The target is a bacterial polymerase beta nucleotidyltransferase domain-containing protein.

Target sequence: MADTQLIEKLRRAAAVFEGTGVLAAYAFGSRITGRPRPDSDCDVGYFRELSAAPDPLPFREEMRLADVLSQAAGVEVDLRDLSDAPLEARGRAVEEGVRLFSGDDVRRVGLERDLLARYHDYKDAFRHMHELRLRSGAGRRTH

Starting minibinder sequence: MELGLAVIDIAELFQSGRISSRQFDRLASKFRERYAKSEDREAYLDALYEFRDKGMDIEDFLILIAKLIAEEEERERRR

All structures and outcomes here are computed predictions, and none has been confirmed by experiment.

## Step 1: D9E

The binder is changed by D9E. Asp9, in its first helix, forms a salt bridge with target Arg60 and rests against target Met63. The predicted result for binding is no net effect, so the starting design remains the parent, the best design so far and the basis for the next replacement.

Glu9 keeps the salt bridge and lies along Arg60 instead of Met63, while binder Glu2 also pairs with Arg60. Either length of acidic side chain seems able to serve this arginine.

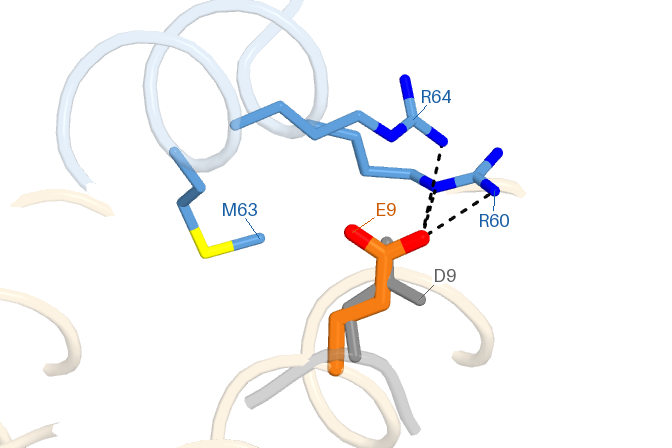
D9E with target Arg60, Met63 and Arg64, showing the old side chain in gray, the new one in orange and target residues in blue. Throughout, dashed lines are the polar contacts of just the one model drawn; some don't hold up in repeat predictions, and the text doesn't count them.

## Step 2: R26Y

R26Y replaces an arginine in the binder's second helix that forms salt bridges with target Asp41 and Asp78 and lies against the latter. The variant's predicted affinity sinks far below the parent's, and Arg26 stays.

The variant cannot be placed on the target with confidence, so its contacts are unknown. The likely cause is that a neutral ring cannot stand in for a positive charge shared between two carboxylates.

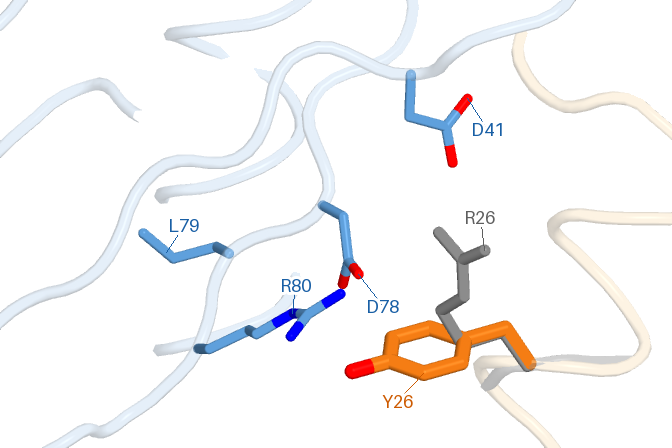
R26Y, laid onto the parent's pose, with target Asp41, Asp78, Leu79 and Arg80.

## Step 3: K30E

Binder Lys30 leans on target Phe59, pairs with target Asp78 and donates a hydrogen bond to the backbone of target Leu79. K30E reverses its charge. In summary, this is a large predicted setback, and Lys30 is kept.

No reliable arrangement of the complex emerges. Glutamate cannot donate that hydrogen bond, and it would probably repel the aspartate that lysine attracts.

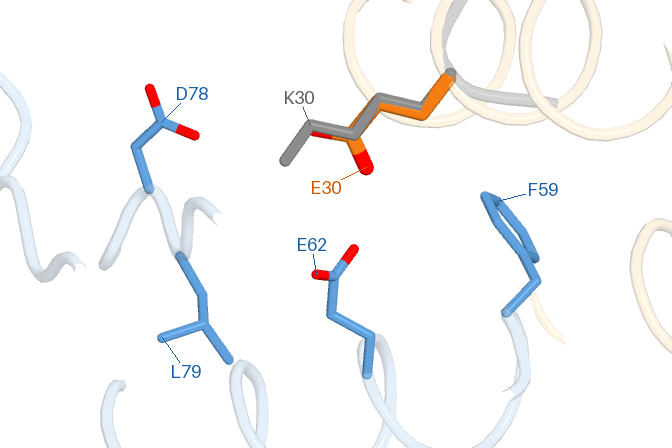
K30E, superimposed on the parent's pose, with target Phe59, Glu62, Asp78 and Leu79.

## Step 4: A6P

The binder's first helix is changed by A6P, at an alanine that touches target Phe59 and Arg60. What follows for predicted binding is severe impairment, and the parent stands.

The variant's position on the target is uncertain. Proline lacks the backbone NH used in helical hydrogen bonding, so it may distort the stretch of helix that faces these target residues.

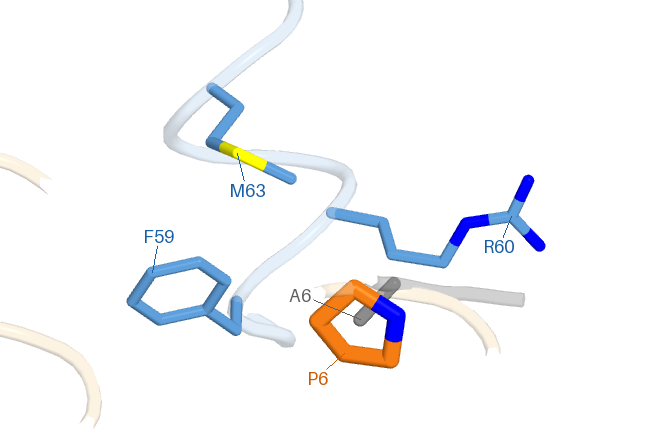
A6P beside target Phe59, Arg60 and Met63.

## Step 5: L5E

L5E puts an acid in place of binder Leu5, which lies against target Arg60. The variant's affinity is expected to stay about level with the parent's, and the replacement is not carried forward.

Glu5 still touches Arg60 and adds a salt bridge to it. A new ion pair need not bring a net gain, perhaps because both charges must shed water and binder Asp9 already offers this arginine a partner.

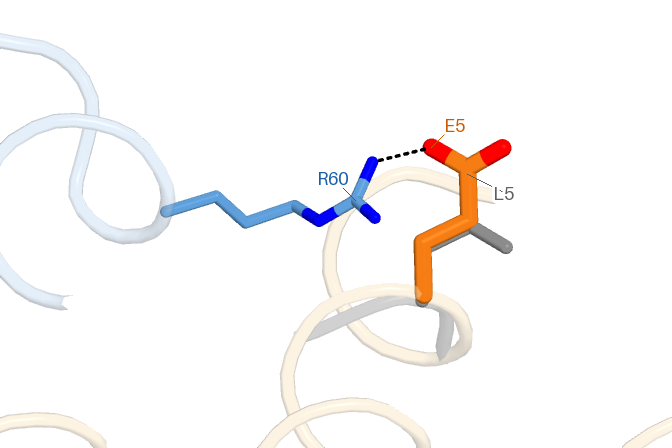
L5E next to target Arg60.

## Step 6: R26A

R26A trims binder Arg26, the partner of target Asp41 and Asp78, to a methyl group. The prediction amounts to a setback, so the arginine remains.

There is no dependable bound structure to inspect. Since alanine adds no bulk, the result suggests that losing the arginine's interactions is costly in itself, and that tyrosine's larger penalty includes a poor fit.

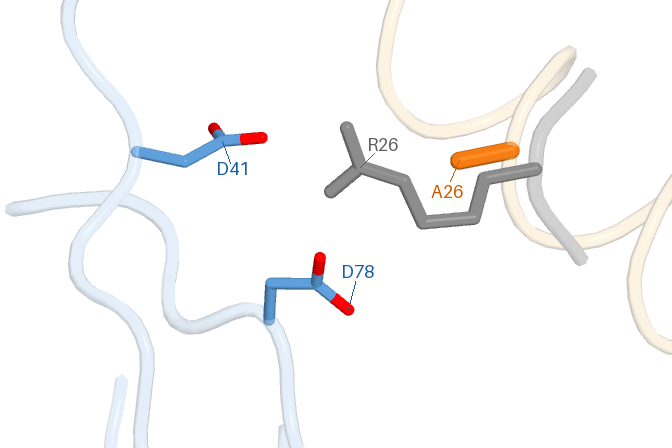
R26A with target Asp41 and Asp78.

## Step 7: F31V

The binder is changed by F31V, where Phe31 of the second helix meets target Phe59. Binding is predicted to be impaired, and Phe31 is retained.

Val31 still reaches Phe59, but keeping a contact does not ensure keeping its quality. Valine probably covers less of the target ring, and its branching at the beta carbon suits a helix less well.

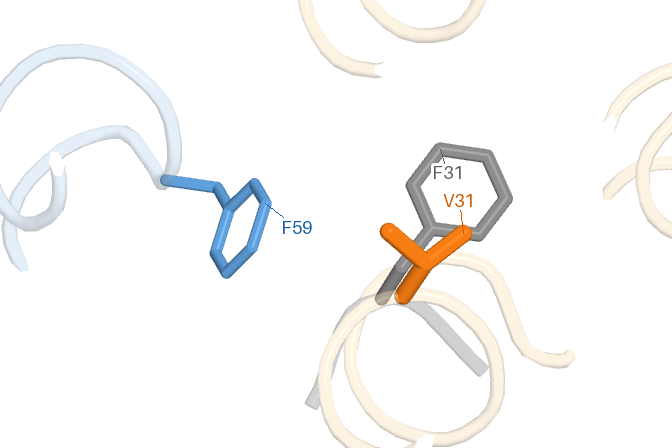
F31V against target Phe59.

## Step 8: L27M

Binder Leu27 sits against target Met63, and L27M exchanges it for another hydrophobic residue of similar volume. The modelled affinity falls below the parent's, so leucine stays.

The predicted complex is too uncertain to show what Met27 touches. One possibility is that leucine's compact shape fits here, whereas the more flexible methionine costs more to hold still.

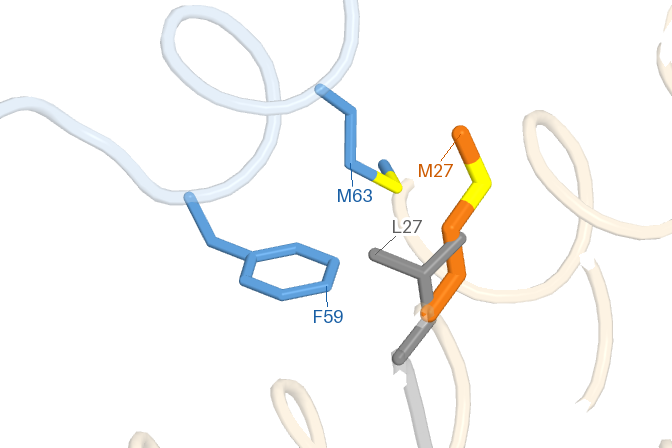
L27M near target Phe59 and Met63.

## Step 9: L13M

L13M alters a leucine in the binder's first helix that only grazes target Asp67. Overall, the computed change is neutral, and the parent is unchanged.

Met13 makes fuller contact with Asp67, and binder Gln23 now touches target Glu76. These additions seem to be worth little, plausibly because a nonpolar side chain gains little from lying beside an acid.

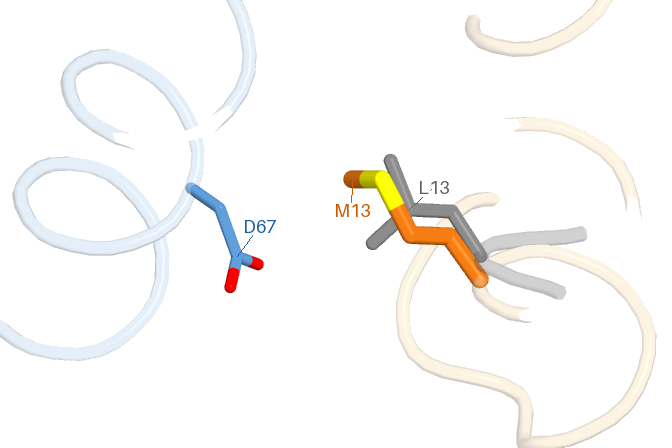
L13M beside target Asp67.

## Step 10: L5I

With L5I, the binder leucine that rests on target Arg60 becomes its isomer. The expected consequence is weaker binding, and Leu5 is kept.

No trustworthy placement is found for this variant. Because glutamate is tolerated here, shape may matter more than hydrophobicity. Isoleucine, unlike leucine and glutamate, branches right beside the backbone and could crowd the helix.

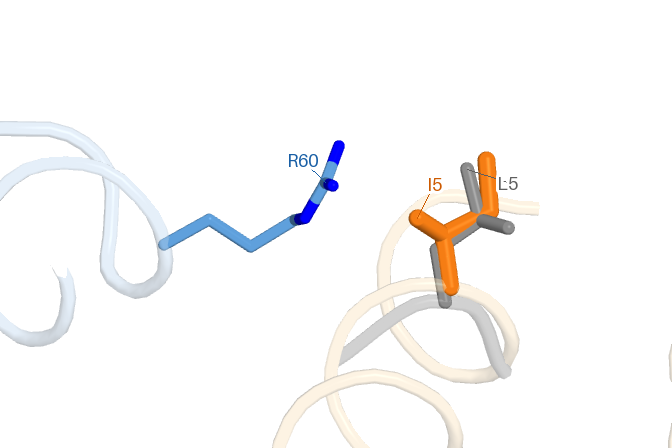
L5I with target Arg60.

## Step 11: I58L

I58L lies in the binder's fourth helix, where Ile58 has no lasting contact with the target. The variant's predicted affinity rises above the parent's, and it becomes the new parent.

Leu58 does not engage the target either, so contacts do not explain the gain. Leucine favors helices more than isoleucine does and may help the binder's own fold settle.

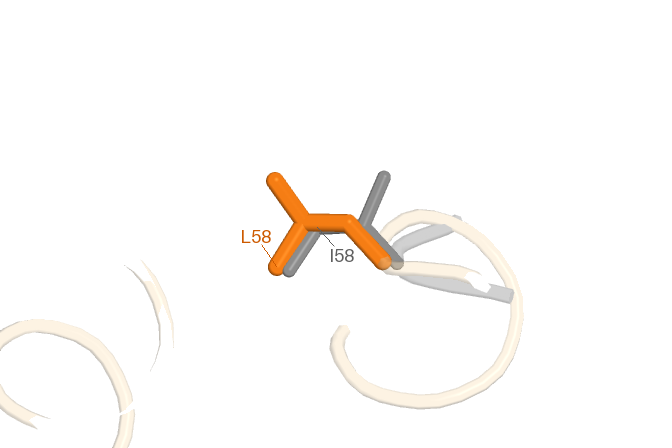
I58L, with no target residue close enough to be drawn.

## Step 12: R26Y

R26Y is now made in the parent carrying Leu58, where Arg26 still bridges target Asp41 and Asp78. The prediction comes to a large setback, and the replacement is dropped.

As before, the tyrosine variant has no well-defined position on the target. The change in the fourth helix apparently does nothing to ease the need for arginine at this acidic patch.

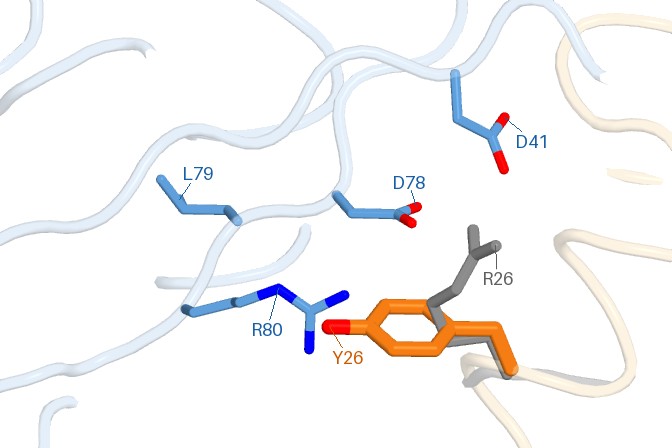
R26Y with target Asp41, Asp78, Leu79 and Arg80.

## Step 13: S29G

The binder is changed by S29G, at a second-helix serine that makes no consistent contact with the target. What follows for predicted binding is enhancement, and the parent now carries S29G/I58L.

Gly29 also stays out of the interface, leaving the gain unexplained by contacts. Glycine usually destabilizes helices, although here it might allow a small adjustment between binder Arg26 and Lys30.

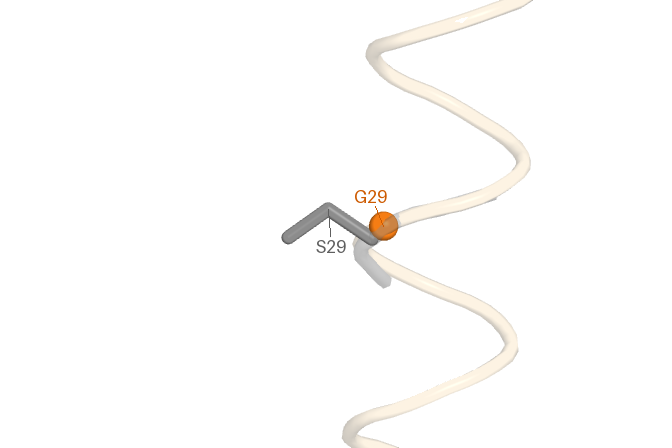
S29G, with no target residue near enough to appear.

## Step 14: L13I

In the current parent, binder Leu13 rests against target Asp67, and L13I moves its branch point toward the backbone. The computed affinity drops far below the parent's, so Leu13 stays.

Ile13 touches target Met63 instead. Binder Arg18 now lies against Asp67, and binder Lys30 loses its contact with target Phe59. Since unbranched methionine is tolerated in an earlier parent, beta branching may be what disturbs the fit, with effects that reach the second helix.

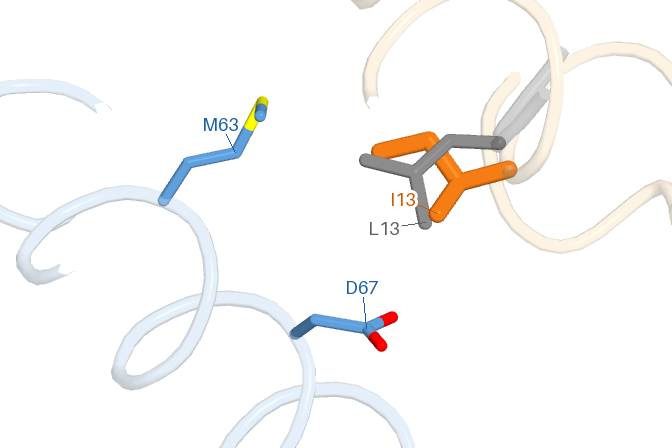
L13I with target Met63 and Asp67.

## Step 15: R26L

R26L puts an aliphatic side chain where binder Arg26 pairs with target Asp41 and Asp78. In sum, the modelled effect is a large setback, and the parent keeps its arginine.

Leu26 still touches Asp78, but both salt bridges are gone. Aromatic, small and aliphatic replacements all do worse here, which points to the charge and hydrogen bonding of arginine as the features that matter.

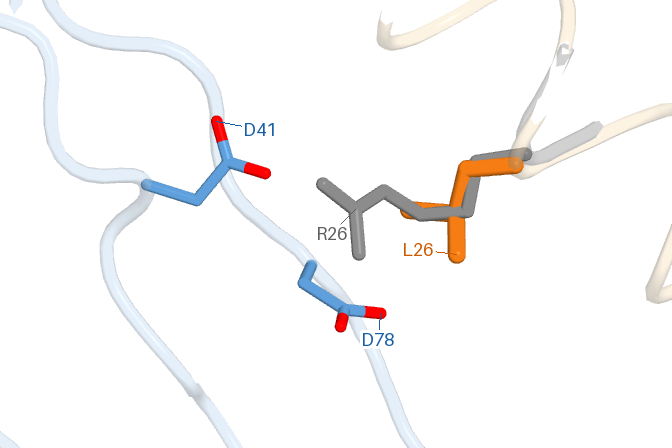
R26L beside target Asp41 and Asp78.

## Step 16: Q23M

The binder's second helix is changed by Q23M, at a glutamine that lies against target Glu76. Binding is predicted to strengthen, and Q23M/S29G/I58L becomes the parent.

Met23 touches both Glu76 and Asp78 of the target, while binder Ala6 loses contact with target Arg60. Methionine cannot pair with these acids, but it may cover their carbon atoms along the target strand, next to the existing salt bridges.

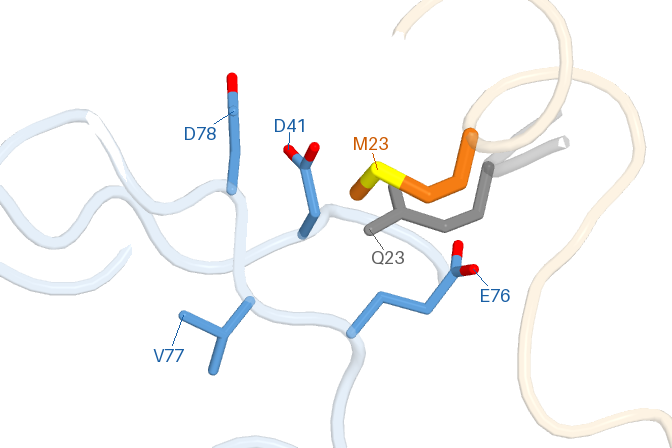
Q23M with target Asp41, Glu76, Val77 and Asp78.

## Step 17: S16A

S16A removes the hydroxyl from binder Ser16, which sits near the end of the first helix without a persistent target contact. The variant's expected affinity sinks far below the parent's, and serine is kept.

Ala16 has no target partner either, and binder Glu2 gains contact with target Arg60, so the contacts do not account for the loss. The hydroxyl might help end the helix and position the binder loop bearing Arg18 and Ser20.

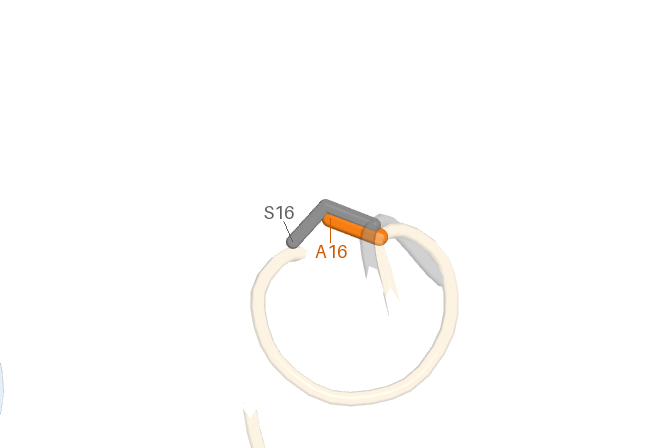
S16A, with no target residue within drawing range.

## Step 18: D46I

D46I makes a charged position in the binder's third helix hydrophobic. Asp46 has no regular contact with the target. The predicted verdict is a large setback, and the parent stands.

Ile46 likewise remains outside the interface, which offers no explanation. The aspartate may support the binder's fold through polar interactions that isoleucine cannot make.

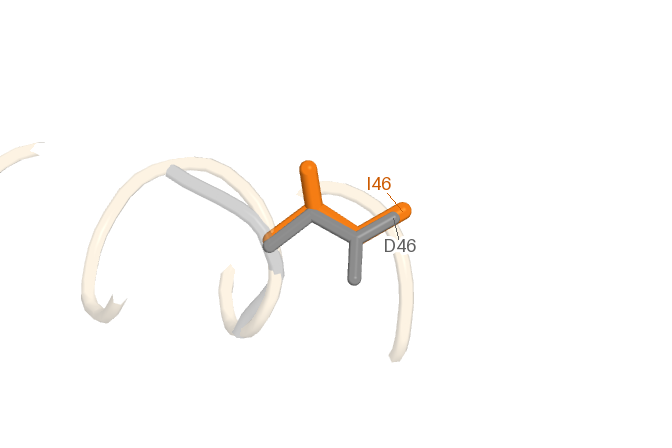
D46I, with no target residue close enough to show.

## Step 19: F14Y

The binder is changed by F14Y, adding a hydroxyl to a first-helix ring that has no stable contact with the target. No net effect on binding is predicted, so Phe14 remains.

Tyr14 does not engage the target, although binder Glu2 and Ala6 both gain contact with target Arg60. The fold seems to accommodate the hydroxyl, and extra contacts around Arg60 again bring no evident benefit.

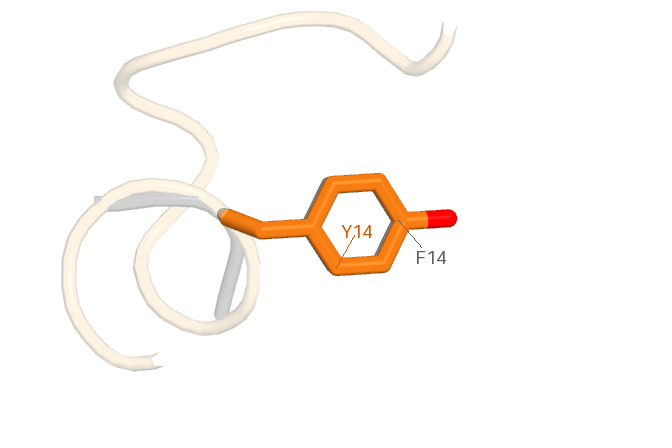
F14Y, with no target residue near enough to be drawn.

## What this target wants from a binder

The best design overall carries Q23M/S29G/I58L. It is predicted to bind far better than the starting design, and its interface is modelled with confidence.

Final sequence: MELGLAVIDIAELFQSGRISSRMFDRLAGKFRERYAKSEDREAYLDALYEFRDKGMDLEDFLILIAKLIAEEEERERRR

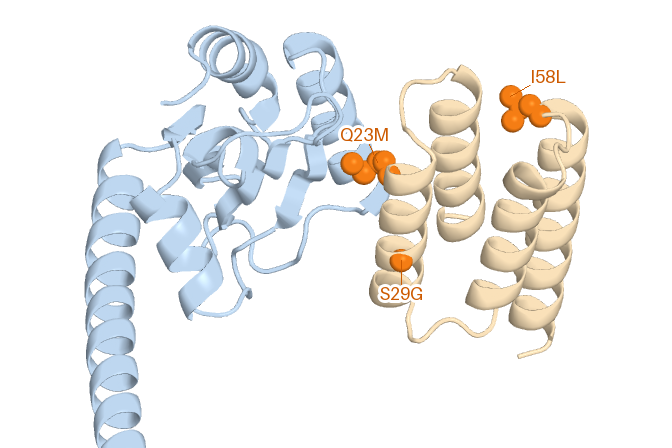
The whole final complex, with the target in pale blue, the binder in pale orange and the Q23M/S29G/I58L replacements as orange spheres.

The predictions favor long, positively charged side chains facing the target's acidic patch. Binder Arg26 bridges target Asp41 and Asp78, while binder Lys30 reaches Asp78 and the backbone of target Leu79. Beside them, methionine is preferred to glutamine at binder position 23, where it lies across target Glu76 and Asp78.

They also favor well-fitted nonpolar surfaces around target Phe59 and Met63. Binder Ala6, Phe31 and Tyr35 meet Phe59, helped by the long chains of Lys30 and Arg34, and binder Ile10 and Leu27 cover Met63. Phenylalanine does better than valine at position 31, and leucine better than methionine at 27.

Polar contacts complete the modelled interface. Target Arg60 pairs with either acid at binder position 9 and accepts leucine or glutamate at position 5. Binder Arg18 pairs with target Asp67, binder Ser20 hydrogen bonds to target Glu76, and binder Arg22 and Arg34 reach the target backbone at Asp39 and Leu57, respectively, although no step tests these four binder residues.

The predictions argue against uncharged replacements at binder position 26, an acid at 30, proline at 6, and beta-branched residues at 5, 13 and 31. Positions outside the interface also call for care: the predictions favor Gly29 and Leu58 in the binder, and keeping Ser16 and Asp46 over changing them to alanine and isoleucine.